Researcher: The target is an SH3 domain-containing protein from Cyanobacteriota.

Target sequence: MKALLLATLAALLAVTAKNAQAQALFTPTAEGCAAIIDPAIKTDCQEAYQLRQFYQDEIQDIRTIYQLAELRQSATVWLAPGYGDTSTFDPPARVIVLQQFILADTGEPWIHVRFNPGNYGFIQTSVVE

Starting minibinder sequence: MRALKLELIGDGRFRVTIRVEDADDFSIDEIKKRLDIDPEAEVTTETDDDGNEYYVIEYTVEQ

Predicted starting complex, target first:
């Protein structure tokens, strides 16, 4: 099973558990999300898919991740990728990393995360030590 | 980057918000297509405390 191995992601997150079954089901397409029975996984799938469709001109090089991780250091969380409101999220915290992408305007890597049910956001991974 | 926001507001329900000054009829139609929203879905207008106007569309993704 794939782990988050990029150096900047490893500085930000520690993978704490893998759920290969959930990860294998997590296919952010209209058909893939519709096929999911588990409501929590289905909601995450829909969130990821709607994001891909809505921001299709702003993001590129999308990689599906869907792994539980722990935050290693404080992160600035954006409500939209690269703009809009921000907040600070501090350890100790567990997150689900839904997907990774490159923000087209800057060429910088970002992750799409869930902090709690219904609470999603974006973190730029290149600004992490 | 456009001043757009997409929010999950409930079980499969989403809200998309677009600044009026950043949108035209083509932009709204394109957003509906991207998100597979009914072309006839209601588009409402909201104004924030600073006087900015927004188009708002709430919709449900098929379960």
């Amino acid at each position: 099973m794939k782990a988050l191995l990029l150096a900047t992601l490893a500085a930000l997150l520690a993978v704490t558990a893998k759920n290969a079954q959930a990860q294998a089901l997590f296919t952010p397409t209209a058909e893939g999300c519709a096929a999911i029975i588990d409501p929590a996984i289905k909601t995450d799938c829909q969130e990821a898919y709607q994001l891909r469709q809505f921001y299709q001109d702003e993001i590129q090089d999308i990689r599906t991740i869907y792994q539980l991780a722990e935050l290693r250091q404080s992160a600035t969380v954006w409500l939209a990728p690269g703009y809009g409101d921000t907040s600070t999220f501090d350890p100790p915290a567990r997150v689900i990393v839904l997907q990774q992408f490159i923000l087209a305007d800057t060429g910088e890597p970002w992750i799409h995360v869930r902090f709690n049910p219904g609470n999603y956001g974006f973190i730029q991974t290149s600004v992490v030590e | 980057m456009r001043a757009l926001k997409l929010e999950l507001i409930g079980d499969g329900r989403f809200r998309v918000t677009i600044r009026v000054e950043d949108a035209d009829d083509f932009s709204i139609d394109e957003i509906k297509k991207r998100l597979d929203i009914d072309p006839e879905a209601e588009v409402t207008t909201e104004t924030d405390d600073d006087g900015n106007e927004y188009y708002v569309i709430e919709y449900t993704v098929e379960q």

All structures and binding effects discussed here are predicted by computation, and none is measured.

What does the first step, F14I/I31L in the binder, do?

Modeller: It is predicted to bind more weakly than the starting design, which remains our reference. The changes remove an aromatic ring from the binder's second strand and reshape a hydrophobic side chain in its helix. Neither design has a reliable placement on the target, so contacts cannot explain the difference.

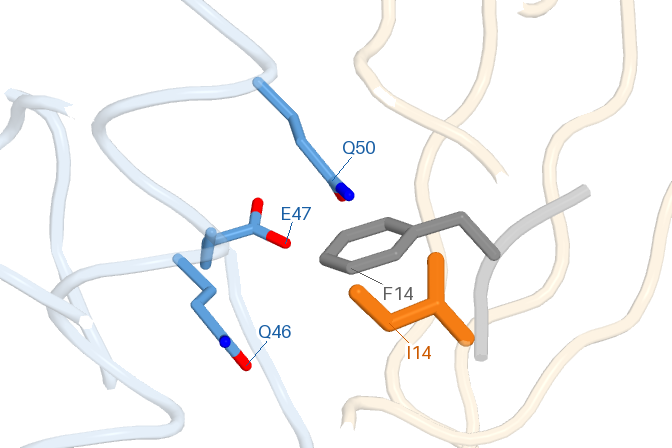
F14I near target Gln46, Glu47 and Gln50, with the old side chain gray, the new one orange and target residues blue. Only one of the repeated predictions is pictured each time, with dashes for its possible hydrogen bonds; the discussion ignores those that don't recur across predictions.

Researcher: What about R2I/L4D/V16E?

Modeller: This underperforms in silico and is dropped. Binder Arg2, in a loop, loses its charge, while two hydrophobic strand residues become acidic. That could unsettle the binder's sheet, but the binding geometry is too uncertain to say.

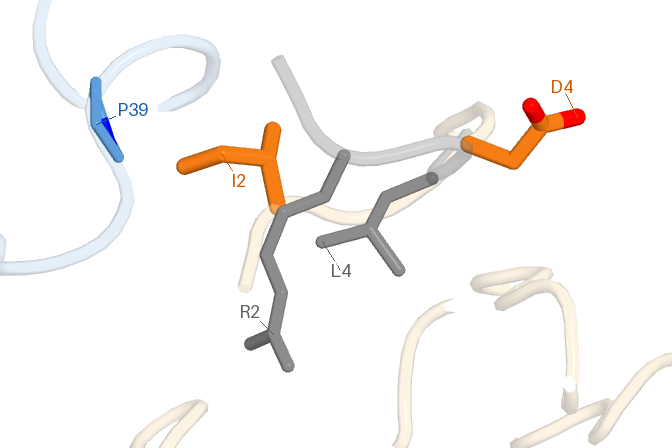
L4D and R2I with target Pro39, the old binder laid onto the new pose.

Researcher: And L6F/R34Q/L35N?

Modeller: Predicted binding is weaker. The binder's first strand gains a ring, and its helix trades a charge and a hydrophobic side chain for neutral amides. There is still no dependable model of the complex, and no single change can be blamed.

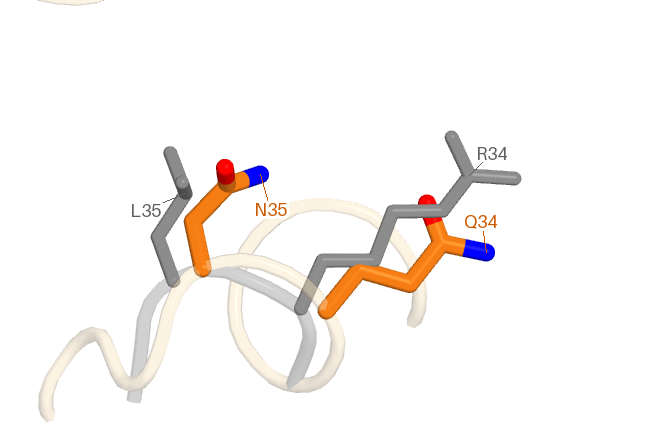
R34Q and L35N, the old binder laid onto the new pose, with no target residue close enough to draw.

Researcher: How does R34A do alone?

Modeller: It is predicted to diminish binding. Alanine suits a helix, so losing arginine's reach or charge seems a likelier cause than disrupting the fold. The uncertain placement identifies no target partner, though.

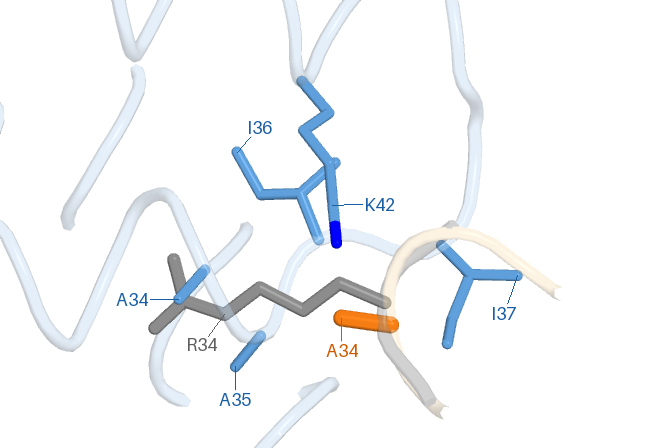
R34A near target Ala34, Ala35, Ile36, Ile37 and Lys42, the old binder laid onto the new pose.

Researcher: What happens with R2Q/L8K?

Modeller: The pair is predicted to be damaging. It takes a positive charge from the binder's opening loop and puts one in place of a leucine on the first strand. Again, there are no trustworthy contacts to compare.

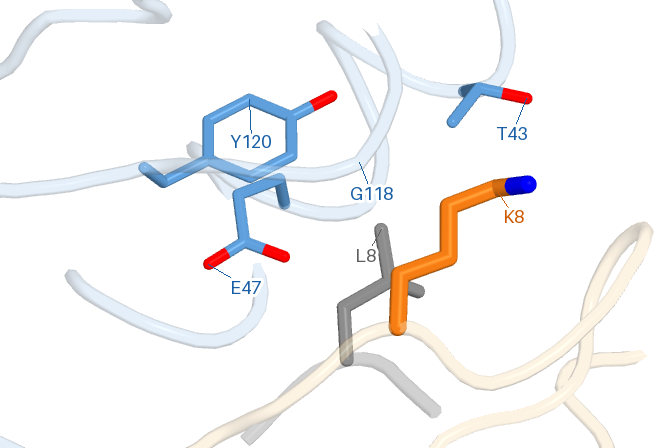
L8K near target Thr43, Glu47, Gly118 and Tyr120.

Researcher: And M1R/L8F/L35Y?

Modeller: That variant is predicted to bind more weakly. The binder gains a charged side chain at its tip and aromatic rings in its first strand and helix, but the extra bulk yields no well-defined binding position.

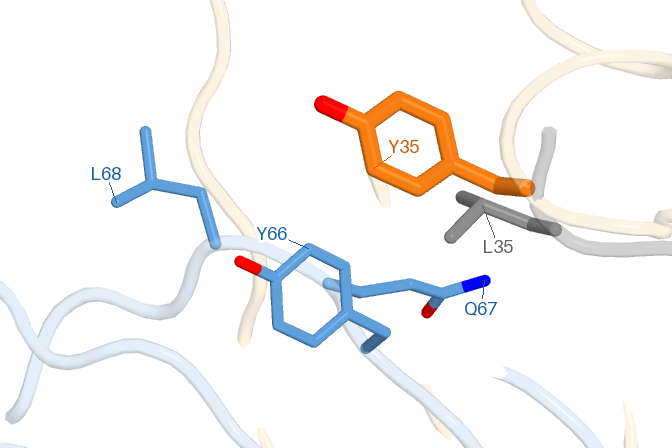
L35Y near target Tyr66, Gln67 and Leu68, the old binder laid onto the new pose.

Researcher: How does L8Y/L35Q/V61R compare?

Modeller: It underperforms in silico, so the starting design is still the reference. Aliphatic residues in the binder's first strand, helix and tail become more polar. How it would sit on the target remains unresolved.

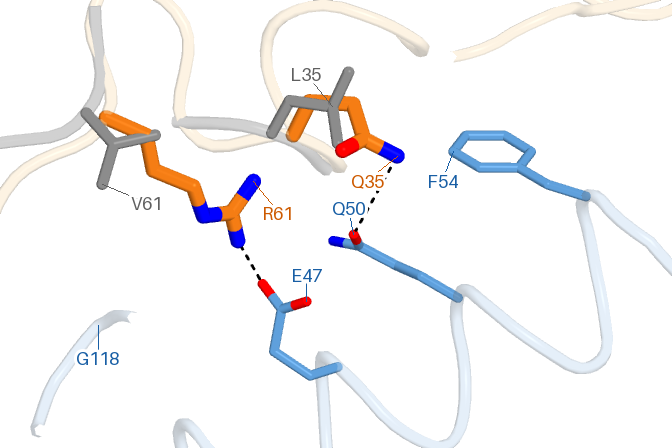
L35Q and V61R near target Glu47, Gln50, Phe54 and Gly118.

Researcher: What about F14V by itself?

Modeller: Predicted binding is weaker. Valine is comfortable in a strand but much smaller than phenylalanine, which suggests that the ring's bulk matters at binder position 14. Neither model is firm enough to show what it touches.

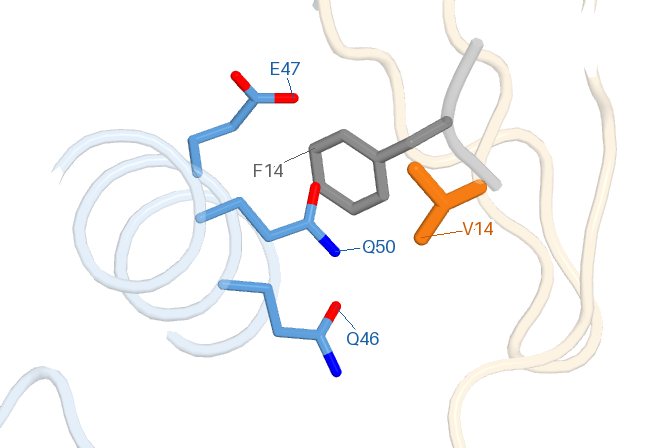
F14V near target Gln46, Glu47 and Gln50.

Researcher: What does D11P do?

Modeller: It is predicted to boost binding and becomes the reference. The binder now has a credible placement, although Pro11 itself makes no lasting contact with the target. Proline restricts the backbone, so it may steady the loop between the first two strands. Removing the aspartate's charge could also contribute.

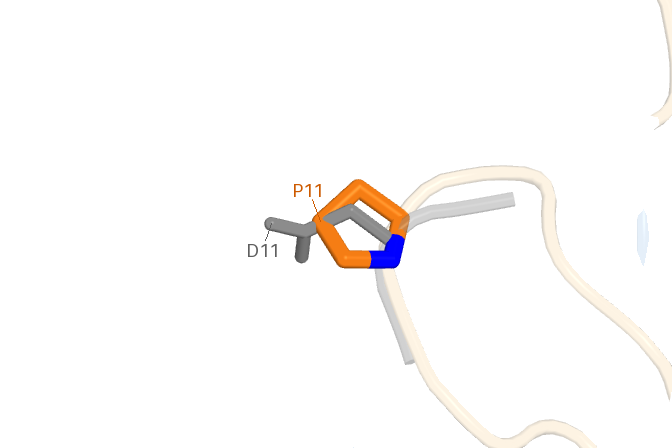
D11P, with no target residue close enough to draw.

Researcher: With Pro11 in place, what does L4R/L8M do?

Modeller: It is predicted to bind much more tightly and takes over as the reference. Both changes lie on the binder's first strand. Leu4 only grazes target Tyr55, Ala80 and Tyr83, whereas Arg4 lies against target Phe54, forms a salt bridge with target Glu58 and makes a backbone hydrogen bond to target Tyr83. Arginine's long carbon chain and charged tip suit an aromatic patch bordered by an acid.

Binder Met8 keeps the leucine's packing on target Thr43 and Tyr120 and also reaches target Glu47, perhaps because it is longer and more flexible. Binder Arg34 gains contact with target Gln53 too. The two changes arrive together, so their shares of the gain are unknown.

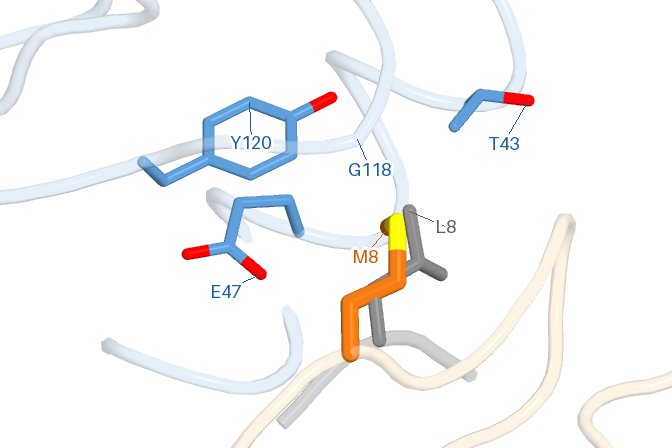
L8M near target Thr43, Glu47, Gly118 and Tyr120.

Researcher: And L6V/R34E on that design?

Modeller: Predicted binding is far weaker, and the pair is discarded. In the reference, binder Leu6 rests on target Gln50 and Phe54. Binder Arg34 lies along target Gln53 and Gln56, hydrogen-bonds to the backbone of target Phe54 and forms a salt bridge with target Asp57. The variant no longer docks convincingly. Valine may be too short, and glutamate would bring a negative charge toward that aspartate; either or both could be responsible.

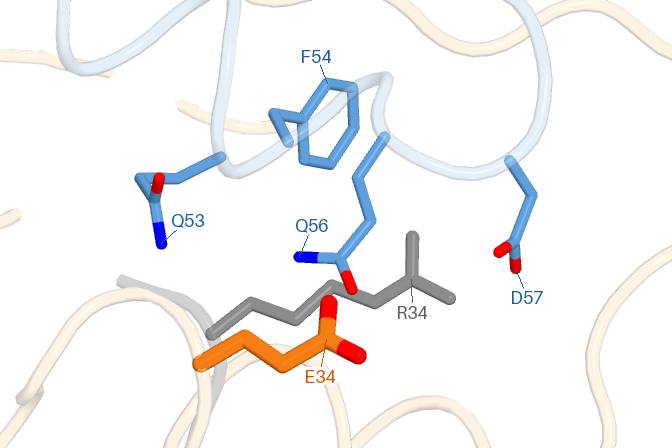
R34E near target Gln53, Phe54, Gln56 and Asp57, the variant laid onto the earlier design's pose.

Researcher: What comes of A3G/K5R/K33S?

Modeller: The combination is predicted to be advantageous and becomes the reference. On the binder's first strand, Lys5 only brushes target Phe54 and Tyr55, while Arg5 settles against target Leu79. In the preceding loop, Gly3 lightly touches target Tyr83, where the alanine has no persistent contact. Binder position 33, in the helix, stays clear of the target either way. Better packing or a more flexible loop might explain the gain, but no change is isolated.

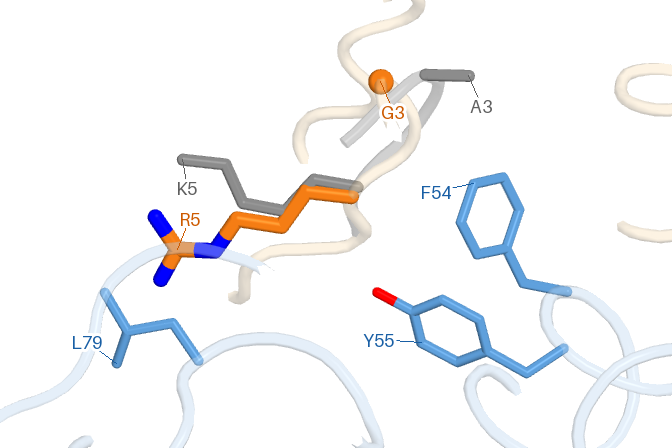
K5R and A3G near target Phe54, Tyr55 and Leu79.

Researcher: How does S27T fare?

Modeller: It is predicted to be tolerated, with no clear gain, so the reference stays. Neither side chain engages the target from this position in the binder's helix. Elsewhere, binder Met1 gains a backbone hydrogen bond to target Tyr83, and binder Arg4 loses its salt bridge to target Glu58, with little net effect.

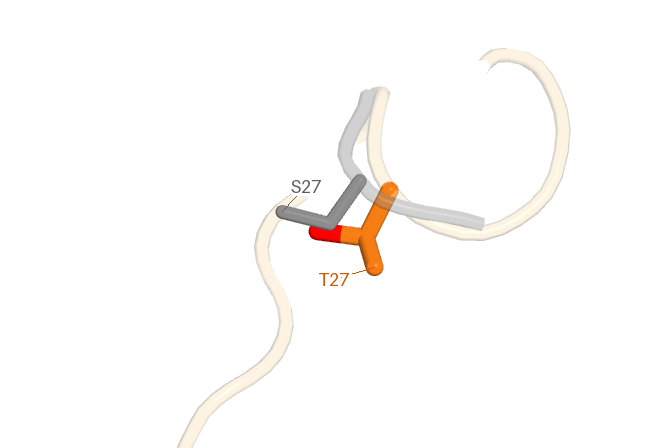
S27T, with no target residue close enough to draw.

Researcher: And F14M?

Modeller: It is predicted to diminish binding sharply and is not kept. Binder Phe14 spreads across Gln46, Glu47 and Gln50 on a target helix, whereas methionine holds only Gln50. Binder Tyr59 gains packing on that same glutamine, evidently too little to compensate. A broad, rigid ring probably covers the carbon portions of these polar side chains better than an aliphatic group can, which also fits the earlier F14V result.

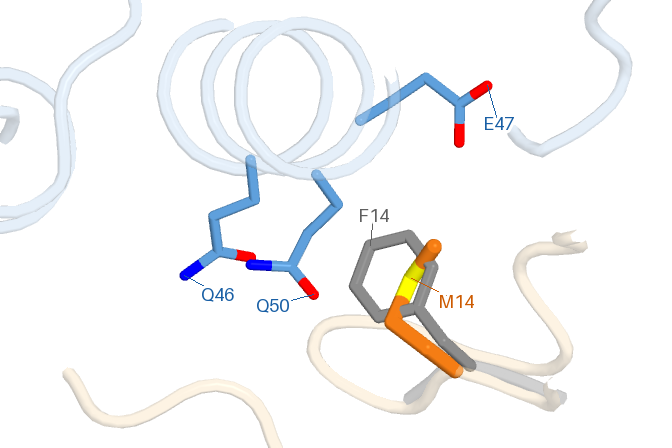
F14M near target Gln46, Glu47 and Gln50.

Researcher: What about L6E/F14L/L35V?

Modeller: This underperforms badly in silico. In the reference, binder Leu6 packs against target Gln50 and Phe54 and makes a backbone hydrogen bond to target Tyr55. Binder Phe14 covers the target helix, and binder Leu35 meets target Gln50, Gln53 and Phe54. The variant has no reliable placement. Adding a charge to this cluster while shrinking its other members plausibly breaks it up, though the effects cannot be separated.

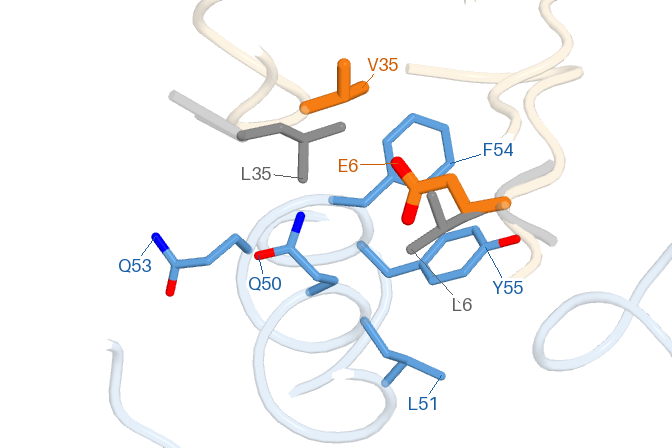
L6E and L35V near target Gln50, Leu51, Gln53, Phe54 and Tyr55, the variant laid onto the earlier design's pose.

Researcher: What does R5L do?

Modeller: Predicted binding is about the same, and the reference keeps Arg5. Leucine packs against target Leu79, as arginine does. This suggests that binder position 5 contributes through its carbon surface and does not need a positive charge.

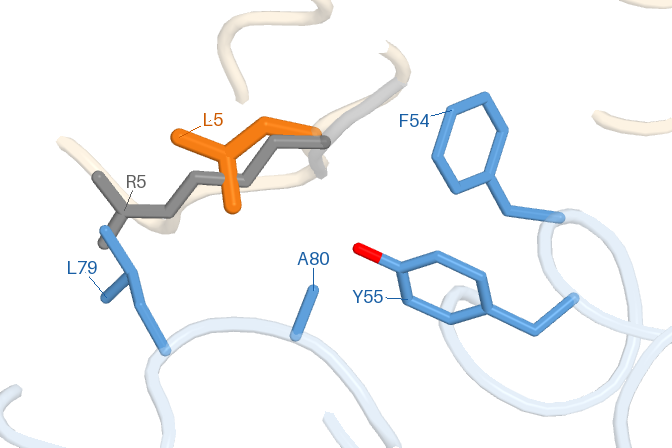
R5L near target Phe54, Tyr55, Leu79 and Ala80.

Researcher: And T17E/S27T?

Modeller: The pair is predicted to be tolerated, but offers no advantage and is left out. Neither binder position, on the second strand or the helix, holds a contact before or after. The salt bridge between binder Arg4 and target Glu58 disappears again without an evident cost, so it may be dispensable.

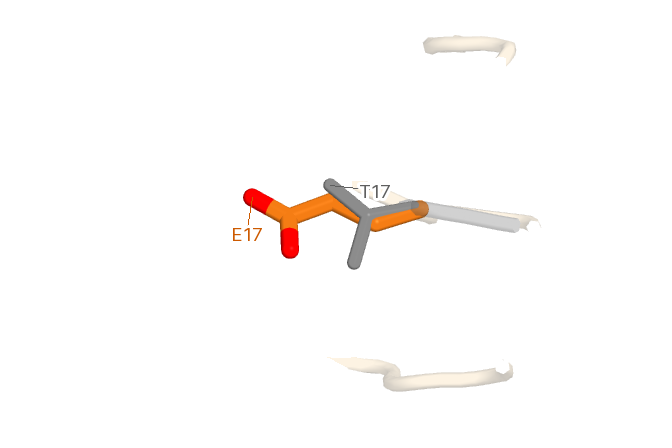
T17E, with no target residue close enough to draw.

Researcher: How does R5H/F14T turn out?

Modeller: It is predicted to bind much more weakly, leaving the reference as it is. Binder His5 preserves the packing on target Leu79 and adds a hydrogen bond to its backbone. Binder Thr14, however, only skims target Glu47 and Gln50 and misses Gln46. Binder Leu6 also loses its backbone hydrogen bond to target Tyr55, and binder Leu35 its contact with target Gln53. Given F14M, the missing ring is the likelier cause, although R5H is not assessed alone.

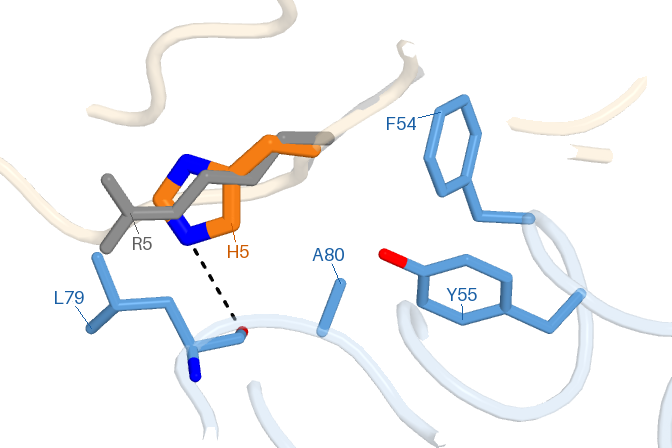
R5H near target Phe54, Tyr55, Leu79 and Ala80.

Researcher: What about R4H?

Modeller: Predicted binding is essentially unchanged, so Arg4 stays. Binder His4 keeps the packing on target Phe54 and the backbone hydrogen bond to target Tyr83. It replaces the salt bridge to target Glu58 with a hydrogen bond, packs against target Tyr55 and Tyr83, and gains a further hydrogen bond to the latter. A polar ring appears to suit this aromatic, acidic patch as well as arginine does, and the extra contacts bring no predicted gain.

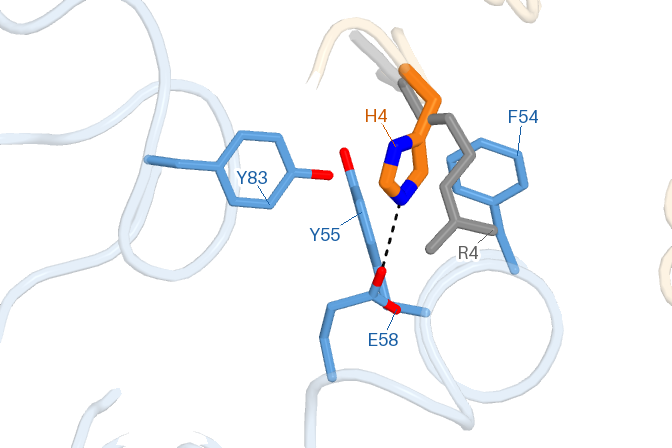
R4H near target Phe54, Tyr55, Glu58 and Tyr83.

Researcher: Which design is best overall?

Modeller: The one carrying A3G/L4R/K5R/L8M/D11P/K33S. It is predicted to bind far more tightly than the starting design, with a confidently modelled interface.

Final sequence: MRGRRLEMIGPGRFRVTIRVEDADDFSIDEIKSRLDIDPEAEVTTETDDDGNEYYVIEYTVEQ

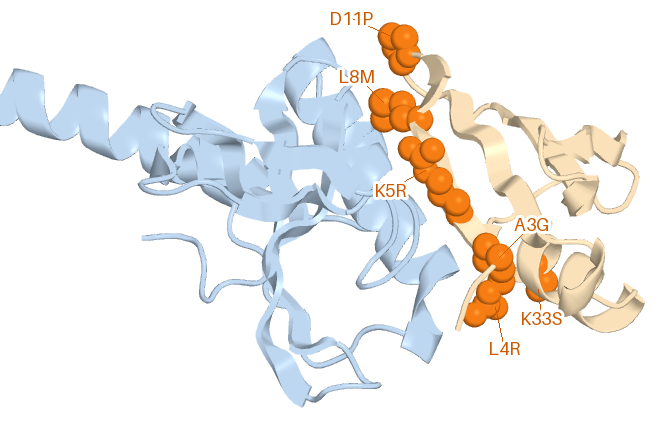
The final complex, with the target pale blue, the binder pale orange and side chains that differ from the start as orange spheres.

Researcher: What does this target want from a binder?

Modeller: The predictions favor hydrophobic cover over the target's helical surface around Gln50 and Phe54. Binder Leu6 and Leu35 touch both residues, Val16 and Ile31 add packing on Phe54, and Val61 and a hydrogen bond from Tyr59 engage Gln50. The clearest preference is for phenylalanine at binder position 14, spanning target Gln46, Glu47 and Gln50.

Around that center, they favor arginine or histidine at binder position 4, facing target Phe54, Glu58 and Tyr83, and arginine at 34, beside target Asp57. Binder position 5 accepts arginine or leucine against target Leu79. Methionine at binder position 8 fits against target Thr43, Glu47 and Tyr120, though its benefit is seen only alongside L4R. Proline is favored at binder position 11, away from the interface.

They argue against replacing binder Phe14 with an aliphatic or small polar residue. With less certainty, since most of that evidence comes from combined changes, they also discourage shortening or charging the binder's central leucines and removing or reversing the charge of its Arg34.